Designing a minibinder against an Empedobacter cytoplasmic protein

The target was a cytoplasmic protein from Empedobacter.

Target sequence: MKYTIDFLKQAHRESIFNKSKILNTNGCACFCCEEIFSTAEIKEYFEEIEGKDETAVCPKCGIDSIIDDSFPINDPIFLTEMSKYWFE

Starting binder sequence: NIKKEYKVRIRIILRQMRSKKIKKLFRKLLEAYDENDEKFKEAYEELLESDVVKKRLDEDDYEEYKDAANESPENMMEAAIELLELLIKKIQ

Here is the predicted structure of the unmutated complex.
């Protein structure tokens, strides 16, 4: 594995309550469908806890697995390792 | 509103699901829930008819969840939540 499990867990934590960060970044990826796209393509956020930041929904597959470009989203190994670790 | 609360419950529980196929089936269910009762029933039935769900339910459980498709949308949604929790247990 190129990335540590702790790093994959850190990235996963950043996939929830992330609306503010997403609105301040240009690129993002979904680690469920492994697509990379502009943050401008995100059309839905949902509020899990009143008063807390919202969570982005992937416009391609509908899953709340969006990570912003402060992570190495353009490295296909990163997205593959995220998908393999979090999904069966 | 009650619809919003059900959708949030499903999304929170769905985070534990490791099957991408099941996640996508539940996403379609949530989308249909926003449209109308007929679309919601169709999505619920599609979920139950999928191989990935059918192979994880015994006949008695399957028939119970199938019968829920003839109930109110609220009861069908509660059944969907119970089904998701069961599937997480069987896959995890």
């Amino acid at each position: 594995m190129k990335y540590t499990i702790d790093f994959l867990k850190q990235a996963h934590r950043e996939s929830i309550f992330n609306k503010s960060k997403i609105l301040n970044t240009n690129g993002c990826a979904c680690f469920c469908c492994e697509e990379i796209f502009s943050t401008a393509e995100i059309k839905e956020y949902f509020e899990e806890i009143e008063g807390k930041d919202e969570t982005a929904v992937c416009p391609k597959c509908g899953i709340d697995s969006i990570i912003d470009d402060s992570f190495p989203i353009n490295d296909p190994i990163f997205l593959t390792e995220m998908s393999k670790y979090w999904f069966e | 509103n009650i619809k919003k609360e059900y959708k949030v419950r499903i999304r929170i529980i769905l985070r534990q699901m490791r099957s991408k196929k099941i996640k996508k089936l539940f996403r379609k269910l949530l989308e249909a829930y926003d449209e109308n009762d007929e679309k919601f029933k169709e999505a619920y039935e599609e979920l139950l008819e999928s191989d990935v769900v059918k192979k994880r339910l015994d006949e008695d459980d399957y028939e119970e969840y199938k019968d829920a498709a003839n109930e109110s949308p609220e009861n069908m949604m509660e059944a969907a939540i119970e089904l998701l929790e069961l599937l997480i247990k069987k896959i995890q």

All structures and outcomes here were computed rather than measured, with each mutation's effect inferred from the predicted interface.

The first variant combined the binder mutations Val8Arg, Arg18Lys and Lys20Arg. Val8 had grazed target Phe46, Glu47 and Glu48. Arg18, in a loop, had contacted the target's tail from Tyr85 to Glu88, and Lys20 had engaged target Cys32, Glu34, Ser83 and Phe87. The predicted verdict was a greatly impaired binder, so the starting sequence remained the working design. Arg8 only brushed target Glu48, Lys18 lacked the hydrogen bonds to the target's Tyr85 and Trp86 backbone, and Arg20 missed the salt bridge to target Glu34. Binder Arg11 also left target Val57. No single mutation could be blamed.

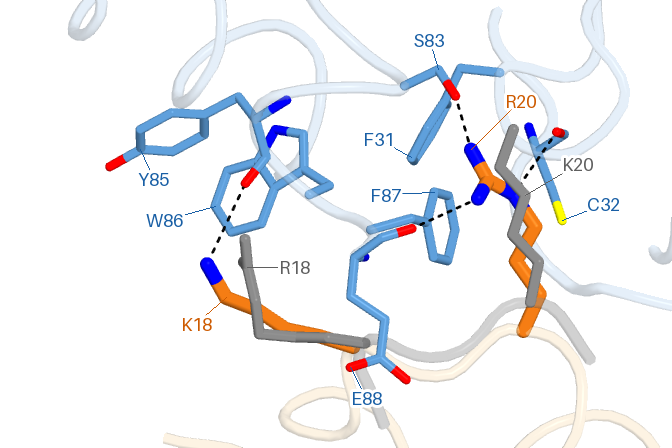
Lys20Arg and Arg18Lys near target Cys32, Ser83 and Tyr85 to Glu88, with old side chains gray, new ones orange and target residues blue. Throughout, dashed lines are the polar contacts of just the one model drawn; the description keeps to bonds found in a majority of the models.

The next variant joined Arg18Lys and Lys20Arg with Arg27Gly, in helix 2, where the arginine had rested against target Gly62. Predicted target binding was enhanced, and this became the working design. Gly27 skimmed target Cys61 to Ile63, and Arg20 kept the bridge to target Glu34. Binder Lys7 now paired with target Glu44, and binder Lys24 settled against target Cys32 and Cys33. Removing a long side chain may have let helix 2 sit closer. The contrast with the first variant suggested that Arg27Gly helped, Val8Arg hurt, or both.

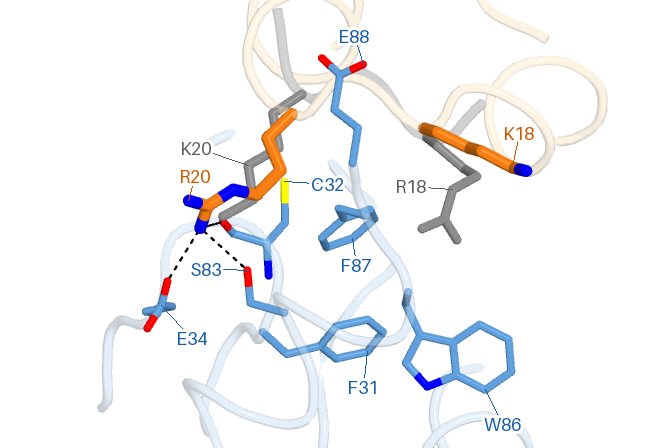
Lys20Arg and Arg18Lys with target Cys32, Glu34, Ser83, Phe87 and Glu88.

Lys23Met changed a helix 2 residue that lay against target Ile63 and Phe87. Modelled recognition of the target was poorer, and the mutation was dropped. Met23 kept both contacts, but binder Lys18 lost its backbone hydrogen bond to target Glu88. Binder Arg20 gained a bridge to that glutamate while losing its hydrogen bond to target Cys32 and its contact with target Phe87. Nonpolar contact alone apparently could not replace lysine here.

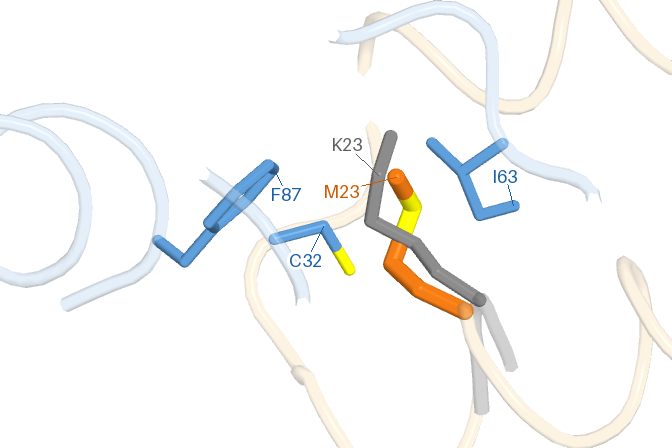
Lys23Met beside target Cys32, Ile63 and Phe87.

Lys7Asn replaced the helix 1 lysine that formed a salt bridge with target Glu44. In its presence, predicted binding appeared unaffected, and the working design kept Lys7. Asn7 only grazed target Glu44 and Phe46, so the bridge probably contributed little, as is common for ion pairs exposed to water.

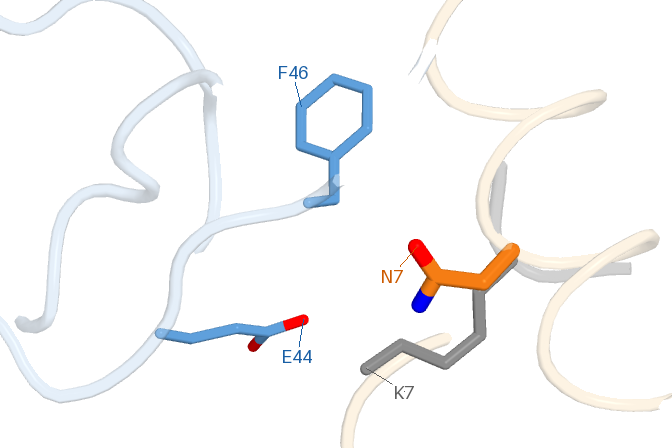
Lys7Asn with target Glu44 and Phe46.

Lys23Arg returned to the lysine lying on target Ile63 and Phe87. The computed verdict was a severely impaired binder, and Lys23 stayed. Arg23 leaned on target Cys32 and Phe87 and left Ile63, while binder Arg20 lost target Phe87 and binder Lys24 lost target Cys32 and Cys33. Since the charge was unchanged, the larger guanidinium group had probably crowded its neighbours.

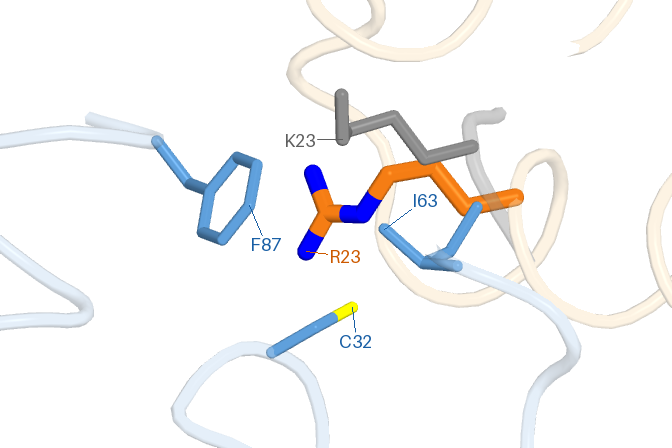
Lys23Arg among target Cys32, Ile63 and Phe87.

Val8Tyr, Leu14Phe and Arg20Leu came together. Val8 had rested on target Phe46, Leu14 had brushed target Ile63, and Arg20 had engaged target Cys32, Glu34, Ser83 and Phe87. Predicted target binding was sharply diminished, and the variant was set aside. It could not be placed reliably on the target, leaving no contacts to interpret. Leucine cannot supply arginine's polar bonds, and the aromatic rings may have been too bulky, but these effects were not separable.

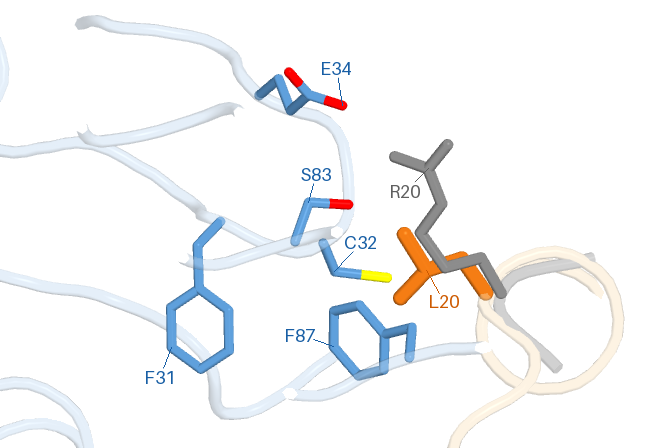
Arg20Leu, overlaid on the earlier design's pose, with target Cys32, Glu34, Ser83 and Phe87.

Phe26Tyr in helix 2, with Asp61Glu and Glu63Asn in helix 5, changed binder residues that had no lasting contact with the target. Modelled recognition was intact, and the working design stayed as it was. The new residues made no stable contacts either, which likely explained the result.

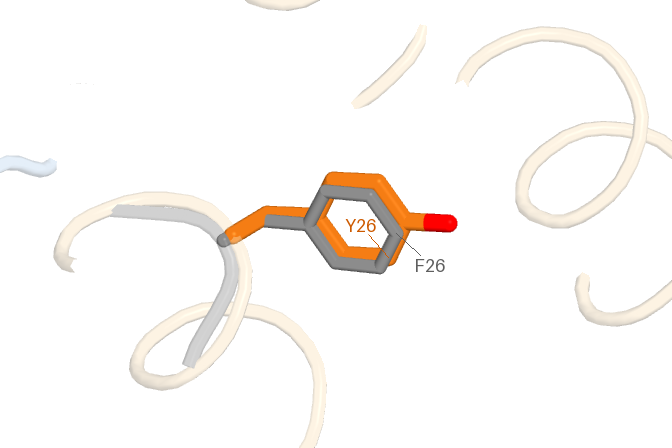
Phe26Tyr, with no target residue near enough to draw.

Lys4Glu reversed a charge in helix 1. Lys4 had paired with target Glu47 at the start but had no regular partner in the working design. With this mutation, computed binding appeared essentially unchanged, and it was not adopted. Glu4 lay near the like charge of target Glu44, a repulsion presumably tolerable at the interface's edge.

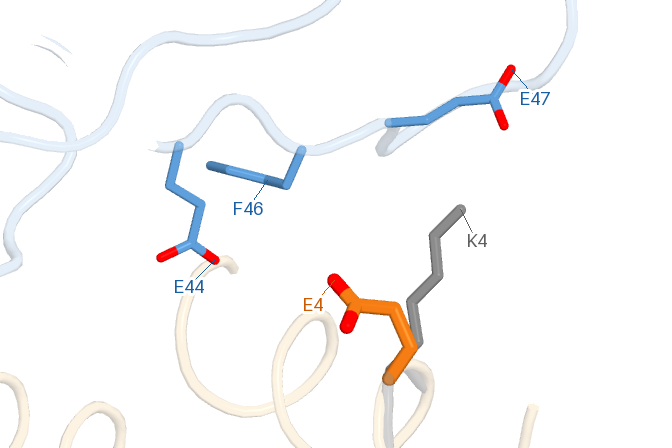
Lys4Glu near target Glu44, Phe46 and Glu47.

Another variant carried Leu14Asp, Ser19Pro and Lys24Leu. Leu14 had lightly touched target Ile63, the loop residue Ser19 had no consistent partner, and Lys24 had lain against target Cys32 and Cys33. The prediction was a greatly impaired binder, and the variant was discarded. No dependable binding arrangement emerged. A charge beside a nonpolar patch, a stiffened loop or the loss of Lys24 could each have contributed.

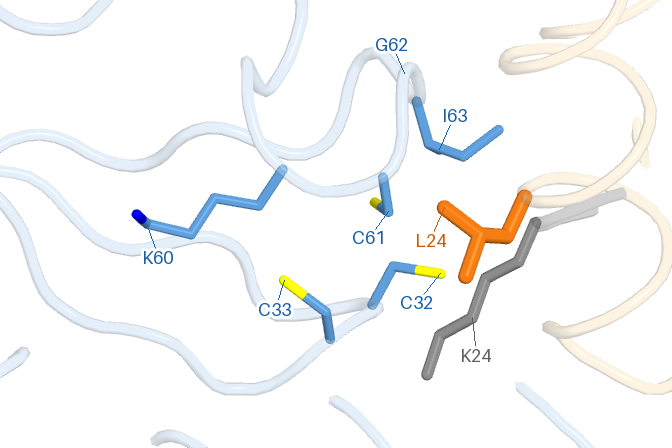
Lys24Leu, overlaid on the earlier design's pose, with target Cys32, Cys33 and Lys60 to Ile63.

Val8Ser, Lys18Pro and Lys23Ser altered the residues touching target Phe46, the Glu88 backbone, and the Ile63 and Phe87 pair, respectively. Expected target binding was diminished, and none was kept. Ser8 hydrogen-bonded to the backbone of target Glu47, and Pro18 retained the backbone bond to target Glu88. Ser23 reached only target Ile63, and binder Arg20 lost its bridge to target Glu34. Reduced packing on the two target phenylalanines was a plausible cause, though no mutation was isolated.

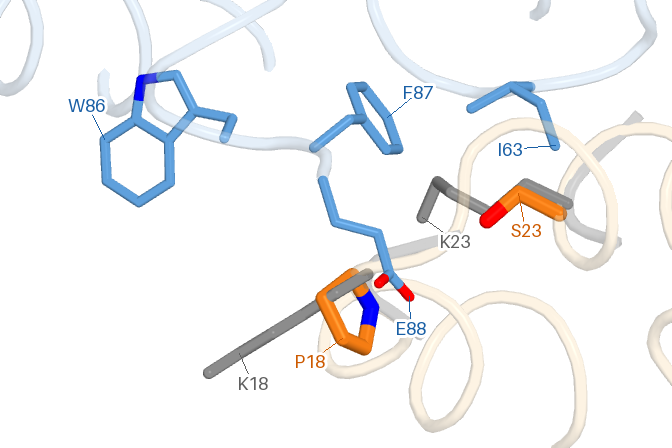
Lys18Pro and Lys23Ser with target Ile63, Trp86, Phe87 and Glu88.

Glu31Leu changed a helix 2 residue that had no stable target contact. Predicted recognition of the target was better, and the variant became the working design. Leu31 nestled against target Cys61 and Gly62, although binder Arg20 lost its hydrogen bond to target Cys32 and its contact with target Phe87. Leucine probably extended the interface by covering a part of this loop where a carboxylate would be costly to bury.

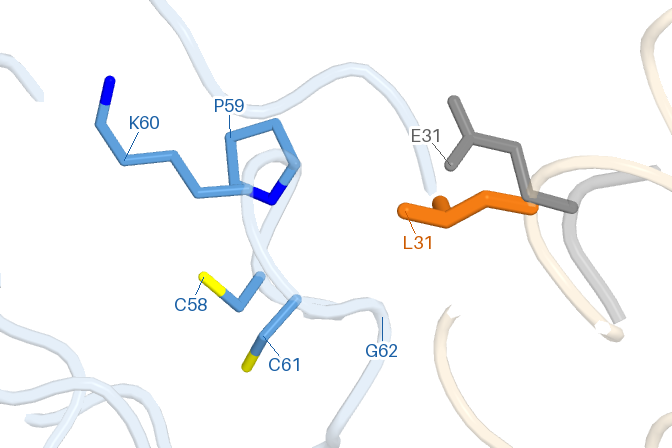
Glu31Leu beside target Cys58 to Gly62.

Lys18Arg restored the original loop residue, where lysine had lain against target Glu88 and shared a backbone hydrogen bond with it. In its presence, modelled binding appeared unaffected, and Lys18 was retained. Arg18 kept those contacts and added a salt bridge to target Glu88 and hydrogen bonds to the target's Tyr85 and Trp86 backbone. The richer contacts did not explain the level outcome.

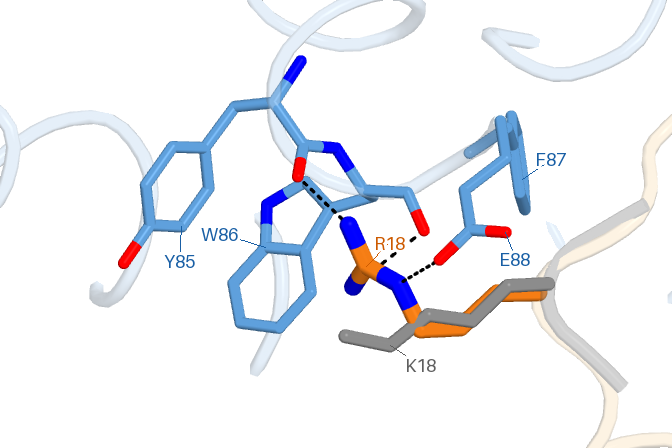
Lys18Arg with target Tyr85 to Glu88.

Ile2Thr altered the beginning of helix 1, where isoleucine had no regular target partner. The computed verdict was an equivalent binder, and Ile2 stayed. Thr2 found no partner either, which probably accounted for the result, although binder Arg20 regained contact with target Phe87.

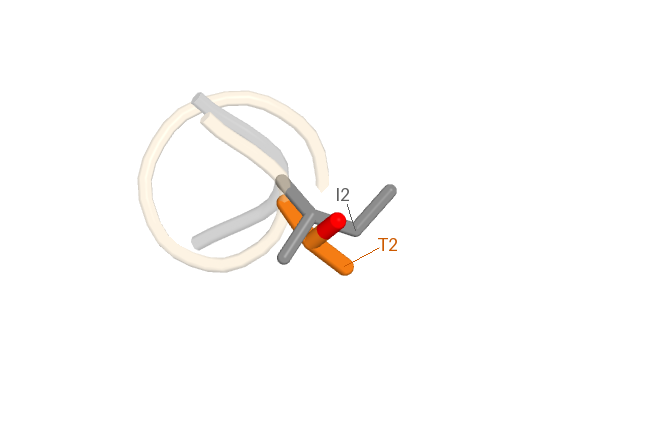
Ile2Thr, with no target residue close enough to show.

Lys7Phe replaced the lysine paired with target Glu44. Predicted target binding was diminished, and the mutation was not kept. Phe7 made only glancing contact with that glutamate. Because asparagine had earlier given up the same bridge without penalty, the likelier problem was a bulky nonpolar ring beside an acidic residue.

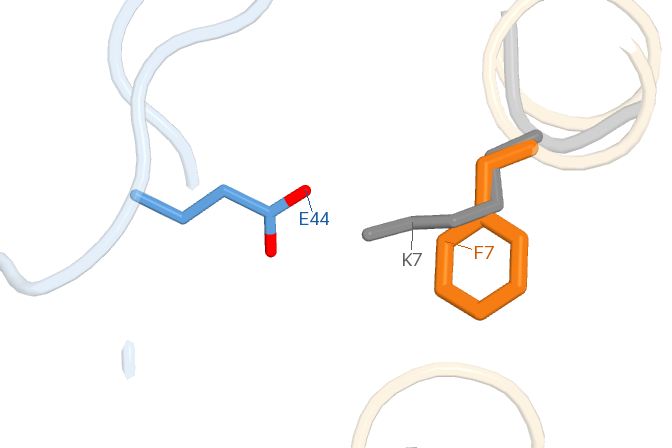
Lys7Phe next to target Glu44.

Arg11Asn shortened a helix 1 residue that bridged to target Glu44, lay across target Phe46 and Val57, and hydrogen-bonded to the backbone of target Gly62. Modelled recognition was far poorer, and Arg11 remained. Asn11 kept only target Phe46, and binder Lys18 lost its hold on target Glu88. Asparagine seemed to lack the reach and charge needed to tie these parts of the target together.

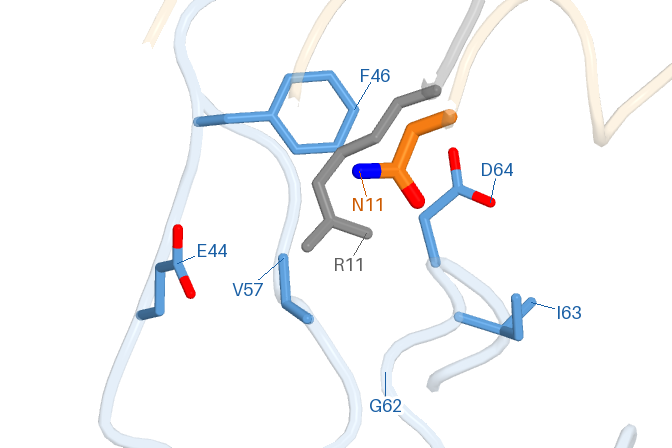
Arg11Asn with target Glu44, Phe46, Val57 and Gly62.

Arg15Gly removed the helix 1 side chain that formed salt bridges with target Glu48 and Asp64. With this mutation, predicted binding appeared diminished, and the working design was unchanged. Gly15 made no lasting contact, and binder Ile12 came away from target Glu48. New contacts from binder Arg20 to target Phe87 and Glu88 apparently did not offset the lost bridges, and glycine may also have loosened the helix.

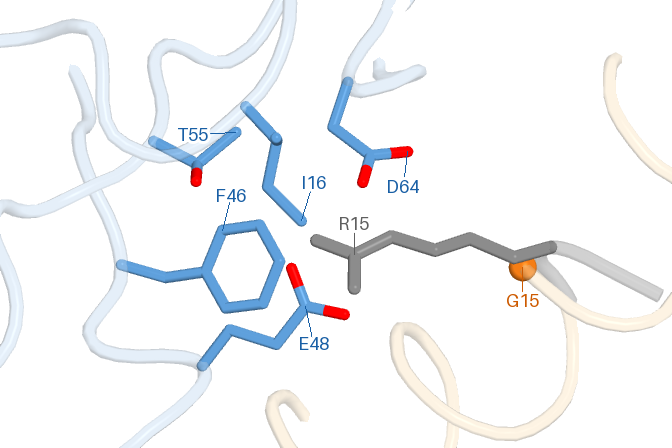
Arg15Gly near target Ile16, Glu48 and Asp64.

Arg15Lys, Gly27Phe and Asp34Leu were combined. Arg15 had paired with target Glu48 and Asp64, Gly27 had skimmed target Cys61 to Ile63, and Asp34 had sat near the like charge of target Glu44. The predicted verdict was a severely impaired binder, and the variant was dropped. Its position on the target was too uncertain to assign contacts. A ring replacing Gly27 may have collided with the target loop, but the other mutations could also have been responsible.

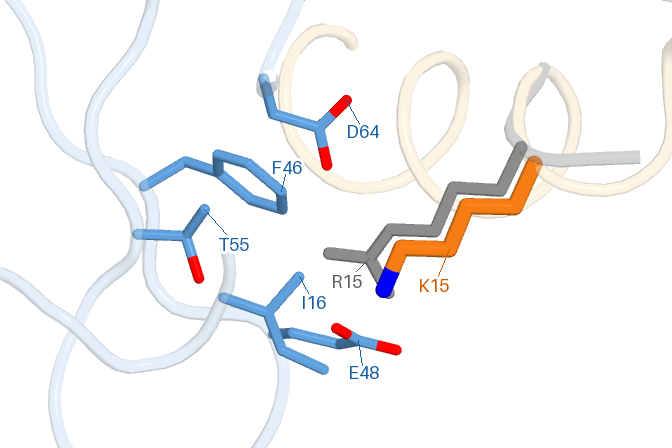
Arg15Lys, overlaid on the earlier design's pose, with target Ile16, Glu48 and Asp64.

The best design overall carried Arg18Lys, Lys20Arg, Arg27Gly and Glu31Leu. It was predicted to be a far better binder than the start, with a confidently modelled interface.

Final binder sequence: NIKKEYKVRIRIILRQMKSRKIKKLFGKLLLAYDENDEKFKEAYEELLESDVVKKRLDEDDYEEYKDAANESPENMMEAAIELLELLIKKIQ

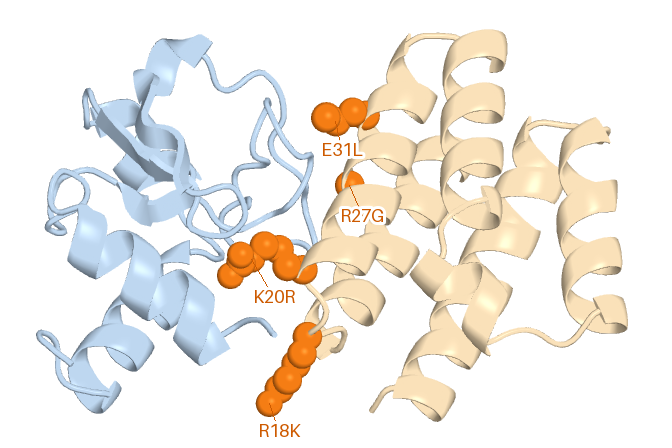
The final complex, with the target pale blue, the binder pale orange and side chains that differ from the start as orange spheres.

Against this target, the predictions favored long, positively charged side chains on helix 1. Binder Arg11 spanned target Glu44, Phe46, Val57 and Gly62, and binder Arg15 paired with target Glu48 and Asp64. On helix 2 they favored lysine over methionine or arginine at position 23, against target Ile63 and Phe87, and leucine over glutamate at position 31, against target Cys61 and Gly62. Binder Arg20 and Lys24 covered the region around target Cys32, and binder Gly27 likely left room for the target loop, although these three positions were changed only in combinations.

The predictions disfavored shortening binder Arg11 or Arg15 and placing phenylalanine at position 7. Every variant that replaced binder Val8 also fared worse, though always alongside other mutations. An added or lost salt bridge was not a dependable guide on its own, since asparagine at binder position 7 and arginine at position 18 each left predicted binding about the same.